A nanobody against a thioredoxin domain-containing protein from Neptunomonas

The site on this Neptunomonas thioredoxin domain-containing protein posed a mixed chemical problem. A strand offered backbone groups that need well-aligned hydrogen-bond partners, while its side chains and those of a nearby helix set hydrophobic patches among charges of both signs. A binder had to cover the former without crowding or repelling the latter.

Target sequence: MSKNQTICDDQSLGLAVSKGAHLVMFGAERCGVCKVIWPQLLAALDERWPSLKLHYIDCEKHQENCAQQGVYSLPVVRLYFDGRLYLEKIQVFSLGPFISDISKLCEQYSVQNEG

Starting nanobody sequence: QVQLVESGGGLVQAGDSLRLSCAASGRTSRIIVMAWFRQAPGKEREFVAAIQLNLDDTYYADSVRGRFTISKDNAKNTVNLRMNSLKSEDTAIYYCAAAETPYERELPRPESKDYWGQGTQVTVSS

This is the structural model for those sequences.
Amino acid sequence: MSKNQTICDDQSLGLAVSKGAHLVMFGAERCGVCKVIWPQLLAALDERWPSLKLHYIDCEKHQENCAQQGVYSLPVVRLYFDGRLYLEKIQVFSLGPFISDISKLCEQYSVQNEG
Amino acid sequence: QVQLVESGGGLVQAGDSLRLSCAASGRTSRIIVMAWFRQAPGKEREFVAAIQLNLDDTYYADSVRGRFTISKDNAKNTVNLRMNSLKSEDTAIYYCAAAETPYERELPRPESKDYWGQGTQVTVSS
């Protein structure tokens, strides 16, 4: 029931998020917080926002790609609409308010793109 | 190109209130955060308050929390700073800023295009 997509094999993140709604999490196997947060994001968002694509990038496997994206600490979660960054959280943050903010922005985006 | 024009500065007495406004014009569709900074004589510019426009999420420096309120005017691309219980320590040039990246710990971010107004003086006497 996951819409996960890994884009960590190349430098095409900009192309991958250039159109539509995308949530991108930068994480790693060693990141305990990442392992807790990612399933909760999936559970909260996957079915609620079917047009929102959810991506996980493993920064231990793709260190250069993550550094090129300005990611030097984990986790980082970013929300893009049509290639523009609208929301970002780094390391420590309250998940409930973050999910609420994501939902508000997704609602605004879906209204603007009804067609 | 985005232009920011501050207004509302002036000379007031300690304990008074004052409202600053910042009007944004030009290609504002990419702006998602607006903020106020201030700089007192001999000091570095410091953060005061920010608002993320699409979310109404607000952020405040500890020195102004509870006294200052940032808000937006839905129709006019205008952000206001209502300053209550003013103190002499609030004396500074107040600058409006806008960014195309979301708020996080540091504003503005180095990779974003940031816009600054020319500033408005607030002087709190007594």

Residues are numbered sequentially along each chain, not by an antibody scheme. All structures and changes in binding came from computation, not measurement.

In the starting model, CDR1 met target R84 and Y86, CDR2 reached Y86 and the helix bearing D101, K104, L105 and Q108, and CDR3 lay along the strand from L85 to Q91. Each trial made edits to the binder and was compared with the reference, the best design up to that point.

1. In silico, I32L/N54L/Y103G sharply lowered affinity for the target. Binder I32 had packed against target Y86, N54 had hydrogen-bonded through its backbone to target Q108, and Y103 had only grazed target E88. The variant could not be placed reliably, so its contacts were unknown. Glycine may have loosened CDR3 in this setting, but no edit could be singled out, and the starting design remained the reference.

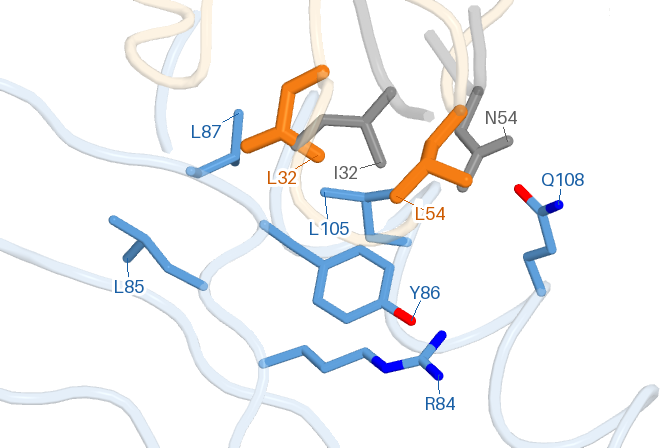
N54L and I32L near target Y86, L105 and Q108, with old side chains gray, new ones orange and target residues blue. Here and below, any dashes link polar atoms that lie close in one sampled model; the text follows the consensus of the predictions, so the two can differ.

2. When the binder took on R105S/K113Y, its predicted engagement was severely impaired. Binder R105 had hydrogen-bonded to target Q91, whereas K113 had no steady partner. Serine is much shorter than arginine and may have given up that bond with nothing here to compensate, though the model was too uncertain to show it. Both edits were dropped.

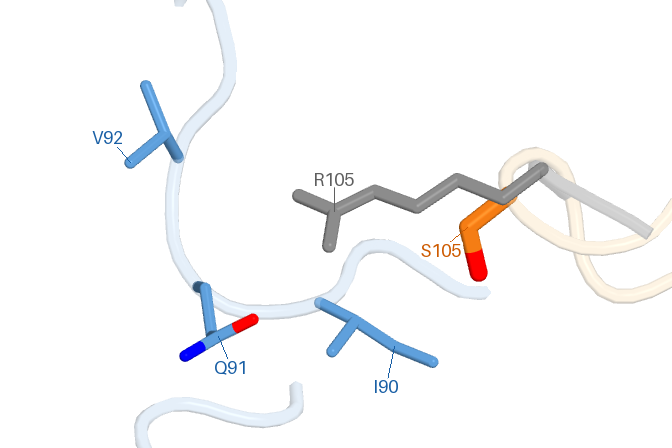
R105S, overlaid on the reference pose, near target I90, Q91 and V92.

3. The computed effect of Y103G/R105S was strongly unfavorable for binding. Two large CDR3 side chains went at once, one brushing target E88 and the other bonded to target Q91. No dependable binding mode emerged, and the reference stood. Both edits had already appeared in unsuccessful combinations, but neither had been tested alone.

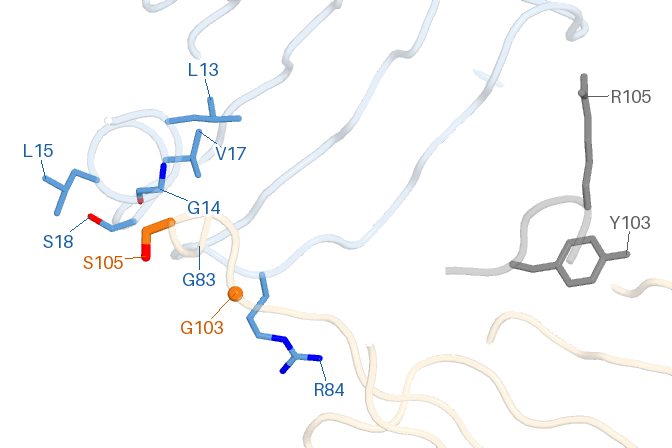
R105S and Y103G, overlaid on the reference pose, with target L13, G14, L15, V17, S18, G83 and R84.

4. What Q52R/L55R/R109V did was greatly reduce predicted binding. Binder Q52 had bonded to the backbone of target Y86, L55 had rested on target D101, K104 and L105, and R109 had formed a salt bridge with target E88 while lying close to target R78. Arginine at 55 would bring positive charge toward that lysine, a possible cost, but the pose was unresolved. The set was discarded.

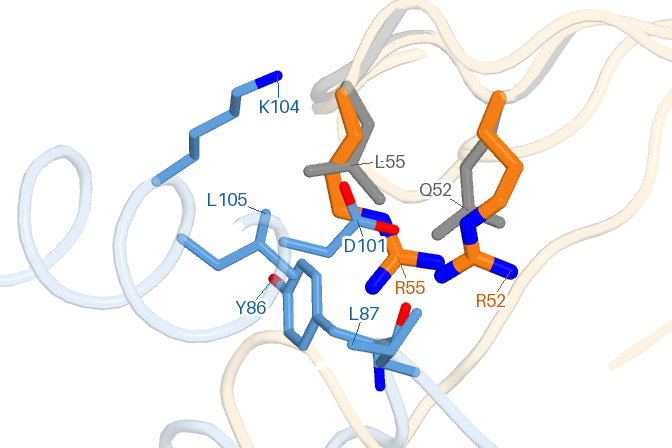
L55R and Q52R, overlaid on the reference pose, near target Y86, D101, K104 and L105.

5. Once N54I/P102V was made, the modelled interaction was badly undermined. Binder P102 had covered target L85, Y86 and L87, and N54 had reached target Q108 through its backbone. Both replacements branch at the beta carbon, which might have strained the loops. With no trustworthy complex to inspect, that remained a guess, and neither edit was kept.

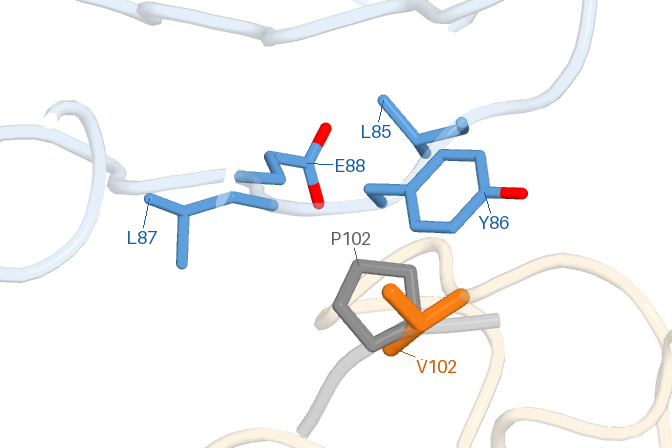
P102V beside target L85, Y86, L87 and E88.

6. R30G/L55F/E104F was calculated to lower affinity substantially. Binder R30 had packed on target R84 and bonded to it through the backbone, despite their shared charge. Glycine removed the repulsion but also the packing side chain. Phenylalanines replaced binder L55, against the target helix, and E104, against target I90, yet the added hydrophobic bulk yielded no credible pose. The reference was unchanged.

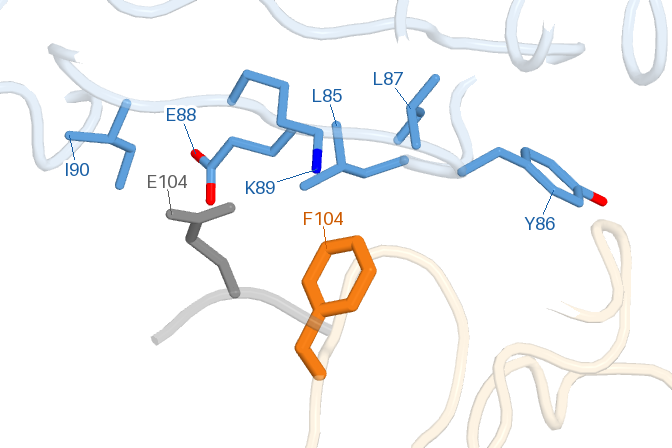
E104F, overlaid on the reference pose, along target L85 to I90.

7. With D57A/E100D/P102L/R105L, engagement was expected to be much weaker. Binder D57 had sat near the equally negative target D101, so alanine should have eased a repulsion. However, the set also shortened E100, which lightly touched target L85, replaced the proline on the strand and removed the donor to target Q91. The model did not settle, any local benefit was hidden, and the edits were left behind.

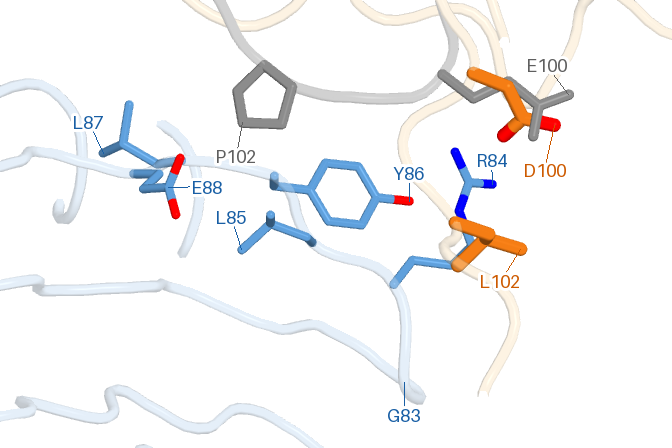
P102L and E100D, overlaid on the reference pose, along target G83 to E88.

8. For I32L/P102F/R105S, the predicted effect was unfavorable, though less severe than in the preceding trials. Binder I32 and P102 had both packed on target Y86, and R105 had bonded to target Q91. An aromatic ring could plausibly suit the hydrophobic stretch from target L85 to L87, but the placement was again uncertain and could not explain the smaller loss. The starting design stayed.

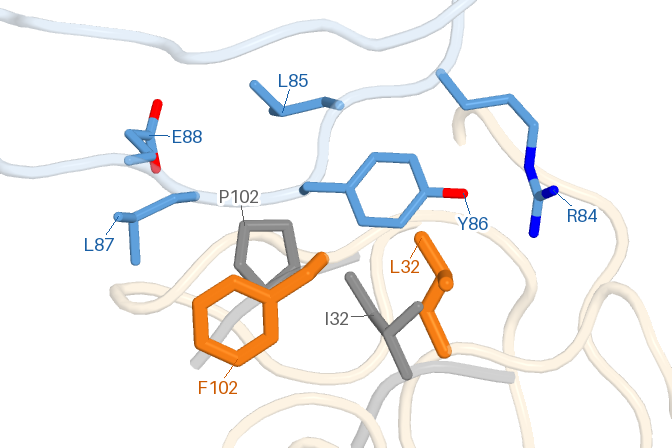
P102F and I32L beside target R84 to E88.

9. E100D/P102M/R105W cut predicted binding heavily. The edits lay along CDR3, where the original residues had skimmed target L85, packed on L85 to L87 and bonded to Q91. Methionine is flexible and tryptophan bulky, so they may have fitted the strand poorly, although no reliable geometry was available to check. None was retained.

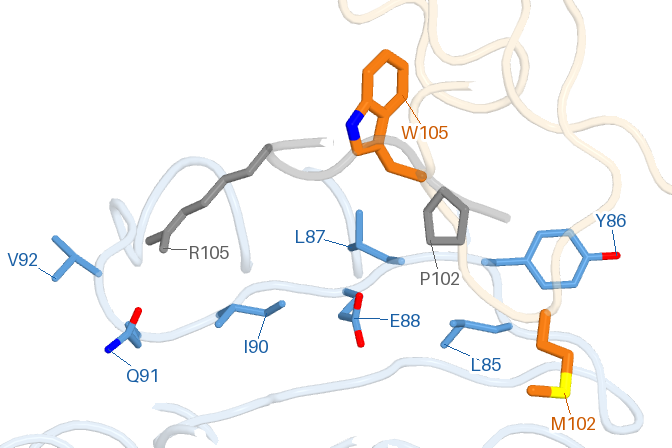
P102M and R105W, overlaid on the reference pose, near target L85 to E88 and I90 to V92.

10. Once I32T/Q52F/L55F/D57S was introduced, the computed interaction was greatly weakened. Threonine made the binder's contact with target Y86 more polar, and phenylalanine at 52 had no side-chain group to bond to that residue's backbone. Together with a larger residue against the helix, these changes may have outweighed removing the acid near target D101. The binding mode was undetermined, and the set was rejected.

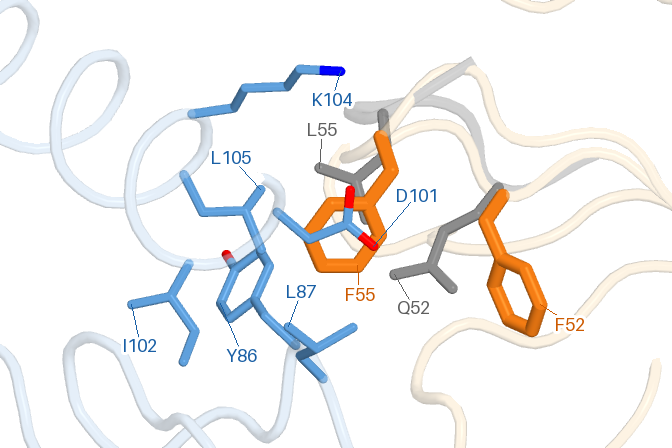
L55F and Q52F, overlaid on the reference pose, near target Y86, L87, D101, K104 and L105.

11. In silico, R30A/Q52M/R109N lowered affinity by a wide margin. Losing the two binder arginines removed like charges near target R84 and R78, but also the side chains that packed on target R84 and paired with target E88. Methionine was a poor substitute for glutamine's hydrogen bonding at the target Y86 backbone. No convincing complex separated these possible costs, and the reference held.

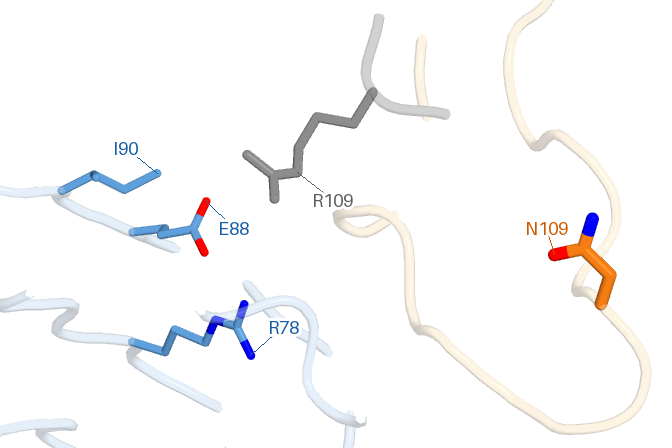
R109N, overlaid on the reference pose, near target R78, E88 and I90.

12. On taking R30Q/I32W/R109N, the binder was predicted to engage far less well. Glutamine kept some length at the contact with target R84, while asparagine again removed the charge that had paired with target E88. Tryptophan may have been too large for the place isoleucine occupied against target Y86, but the pose was too doubtful to confirm crowding. These edits were set aside.

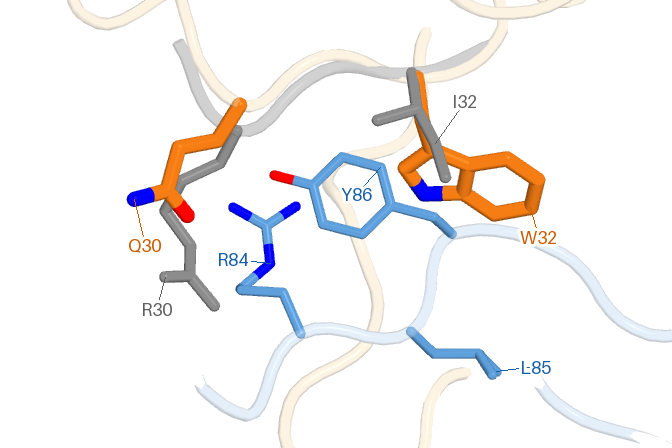
I32W and R30Q, overlaid on the reference pose, beside target R84, L85 and Y86.

13. The modelled effect of R30W/N54Q/L55A/R105Y was highly unfavorable. The original residues had contacted target R84, Q108, the helix face and Q91, respectively. Alanine at binder 55 presumably left much of target D101, K104 and L105 uncovered, but with so many changes and no secure placement, it could not take the blame alone. Nothing carried forward.

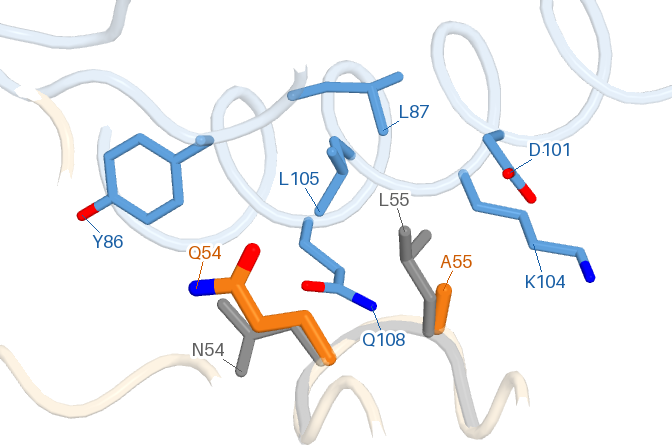
L55A and N54Q, overlaid on the reference pose, near target Y86, D101, K104, L105 and Q108.

14. What I32F/P102S/E104Q did was reduce expected binding drastically. Binder I32 and P102 had shared target Y86, and E104 had leaned on target I90. Serine offered little surface to the hydrophobic strand, and a ring at 32 may not have made up for it. The calculation gave no firm pose, and the reference remained.

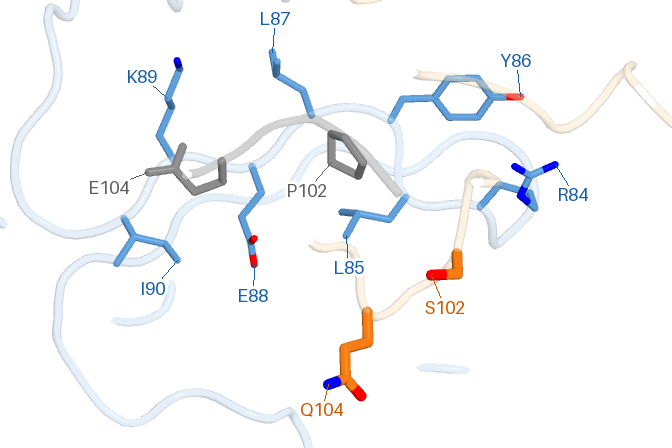
P102S and E104Q, overlaid on the reference pose, along target R84 to I90.

15. With R30L/I32V/P102L in place, the predicted interaction was much poorer. These binder positions had covered target R84 through L87, and all now carried aliphatic side chains. Hydrophobic character alone was apparently not enough, though without a well-defined complex the contacts offered no explanation. The edits were not adopted.

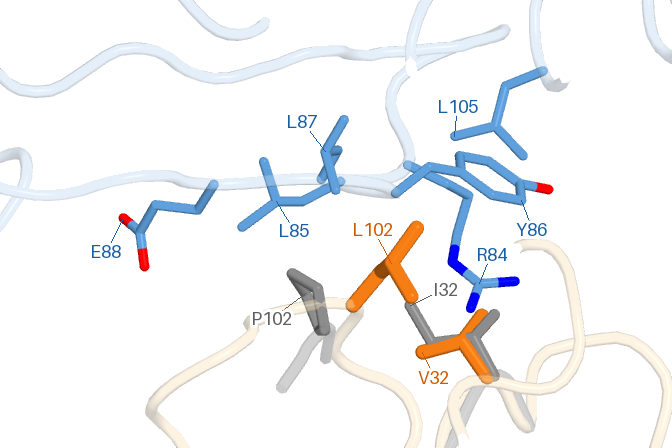
P102L and I32V, overlaid on the reference pose, near target R84 to E88 and L105.

16. In silico, D57H/P102F/R105S raised affinity for the target. Where aspartate had presented a like charge, binder H57 packed on target D101 and hydrogen-bonded to it. F102 packed on target Y86 and L87 and made a backbone-to-backbone bond with L85, a pairing that proline, lacking an amide hydrogen, cannot support as a donor. S105 traded the bond to target Q91 for backbone and side-chain bonds to target E88.

Elsewhere, binder R109 lost both its salt bridge with target E88 and its proximity to R78, while N54 gained packing on target Y86 and L105 and another bond to Q108. Trial 8 had also contained P102F/R105S, which suggested that H57 mattered, but it had carried I32L as well, so the comparison was not clean. This variant became the reference.

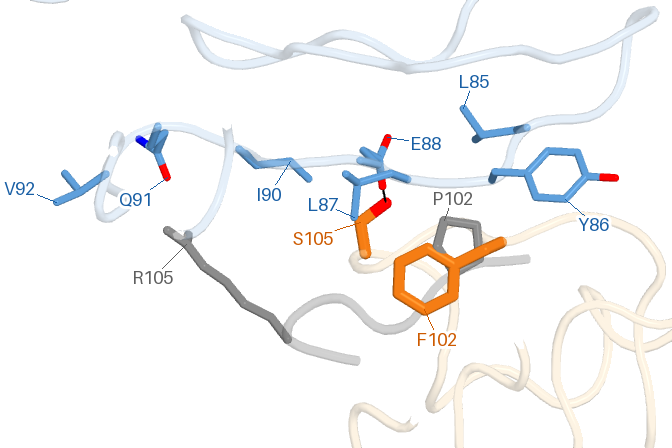
P102F and R105S beside target L85 to E88 and I90 to V92.

17. When the new reference took on I32L/N54L/T101Q/Y103G, its predicted engagement was enhanced. Binder L32 kept the packing on target Y86. L54 gave up the bonds to target Q108 but stayed against Y86 and L105, a hydrophobic surface suited to leucine. Binder T101 had packed on target R84, and the longer Q101 also reached L85 and bonded to its backbone. Y103 had by now been packing on target R78 and L85, whereas G103 only grazed L85 and E88. Binder E100 gained a backbone bond to target R84.

Three of these edits had fared very badly in trial 1, so the difference lay in T101Q, the edits inherited from trial 16, or both. All four carried forward.

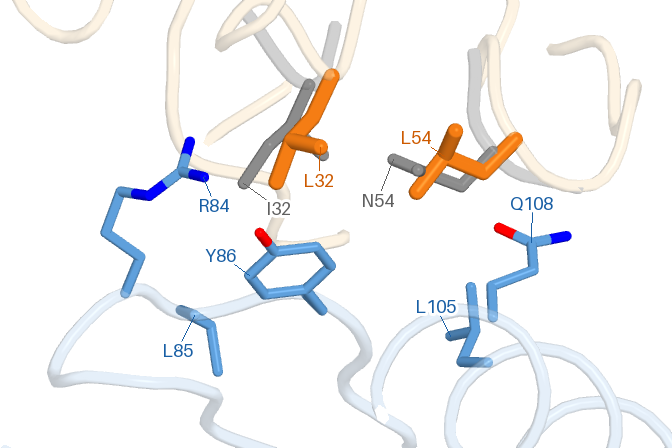
N54L and I32L near target R84, L85, Y86, L105 and Q108.

18. The computed effect of Q52H/E106Q was favorable for binding. Binder H52 kept the hydrogen bond that glutamine had made to the backbone of target Y86, and position 106 had no steady target contact before or after. A more rigid side chain at 52 or one less negative charge might have helped, but the contacts did not explain the gain. Both edits were kept.

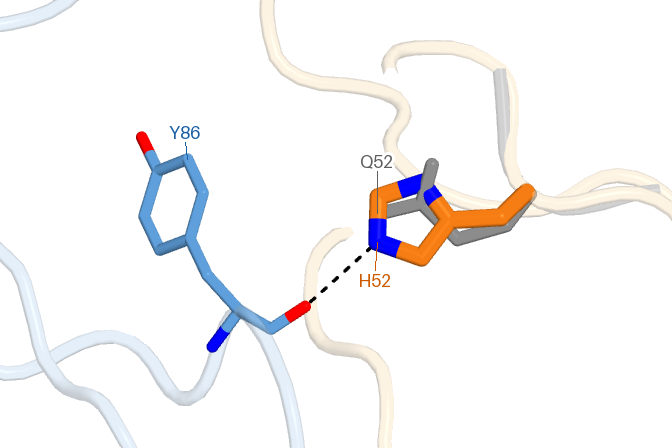
Q52H beside target Y86.

The design from trial 18 was the best overall, predicted to bind far better than the start and with a confidently modelled interface. It carried I32L/Q52H/N54L/D57H/T101Q/P102F/Y103G/R105S/E106Q.

Final sequence: QVQLVESGGGLVQAGDSLRLSCAASGRTSRILVMAWFRQAPGKEREFVAAIHLLLDHTYYADSVRGRFTISKDNAKNTVNLRMNSLKSEDTAIYYCAAAEQFGESQLPRPESKDYWGQGTQVTVSS

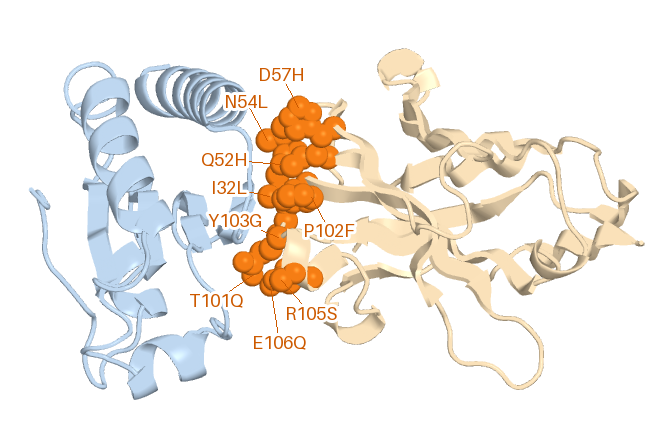
The whole final complex, with the target pale blue, the binder pale orange and side chains that differ from the start as orange spheres.

The predictions favored a binder that followed the target strand from R84 to K89 with hydrogen bonds and enclosed Y86 with hydrophobic side chains. In the final model, binder R30 and E100 bonded through their backbones to target R84, Q101 and F102 bonded to the target L85 backbone, and H52 to that of Y86. Small, polar S105 engaged target E88, as did the backbone of E104, whose acid paired with target K89. Leucines at binder 32 and 54 and phenylalanine at 102 supplied the packing around target Y86. On the helix, the models favored leucine at binder 55 against target D101, K104 and L105, and histidine at 57 as a partner for D101.

They argued against an acid facing target D101, and every set that replaced binder R30 or L55, put a large aromatic at 32 or a nonpolar residue at 52 fared badly. Those cautions are tentative, because no edit was tested alone, and several edits from losing combinations were favored once their neighbors had changed.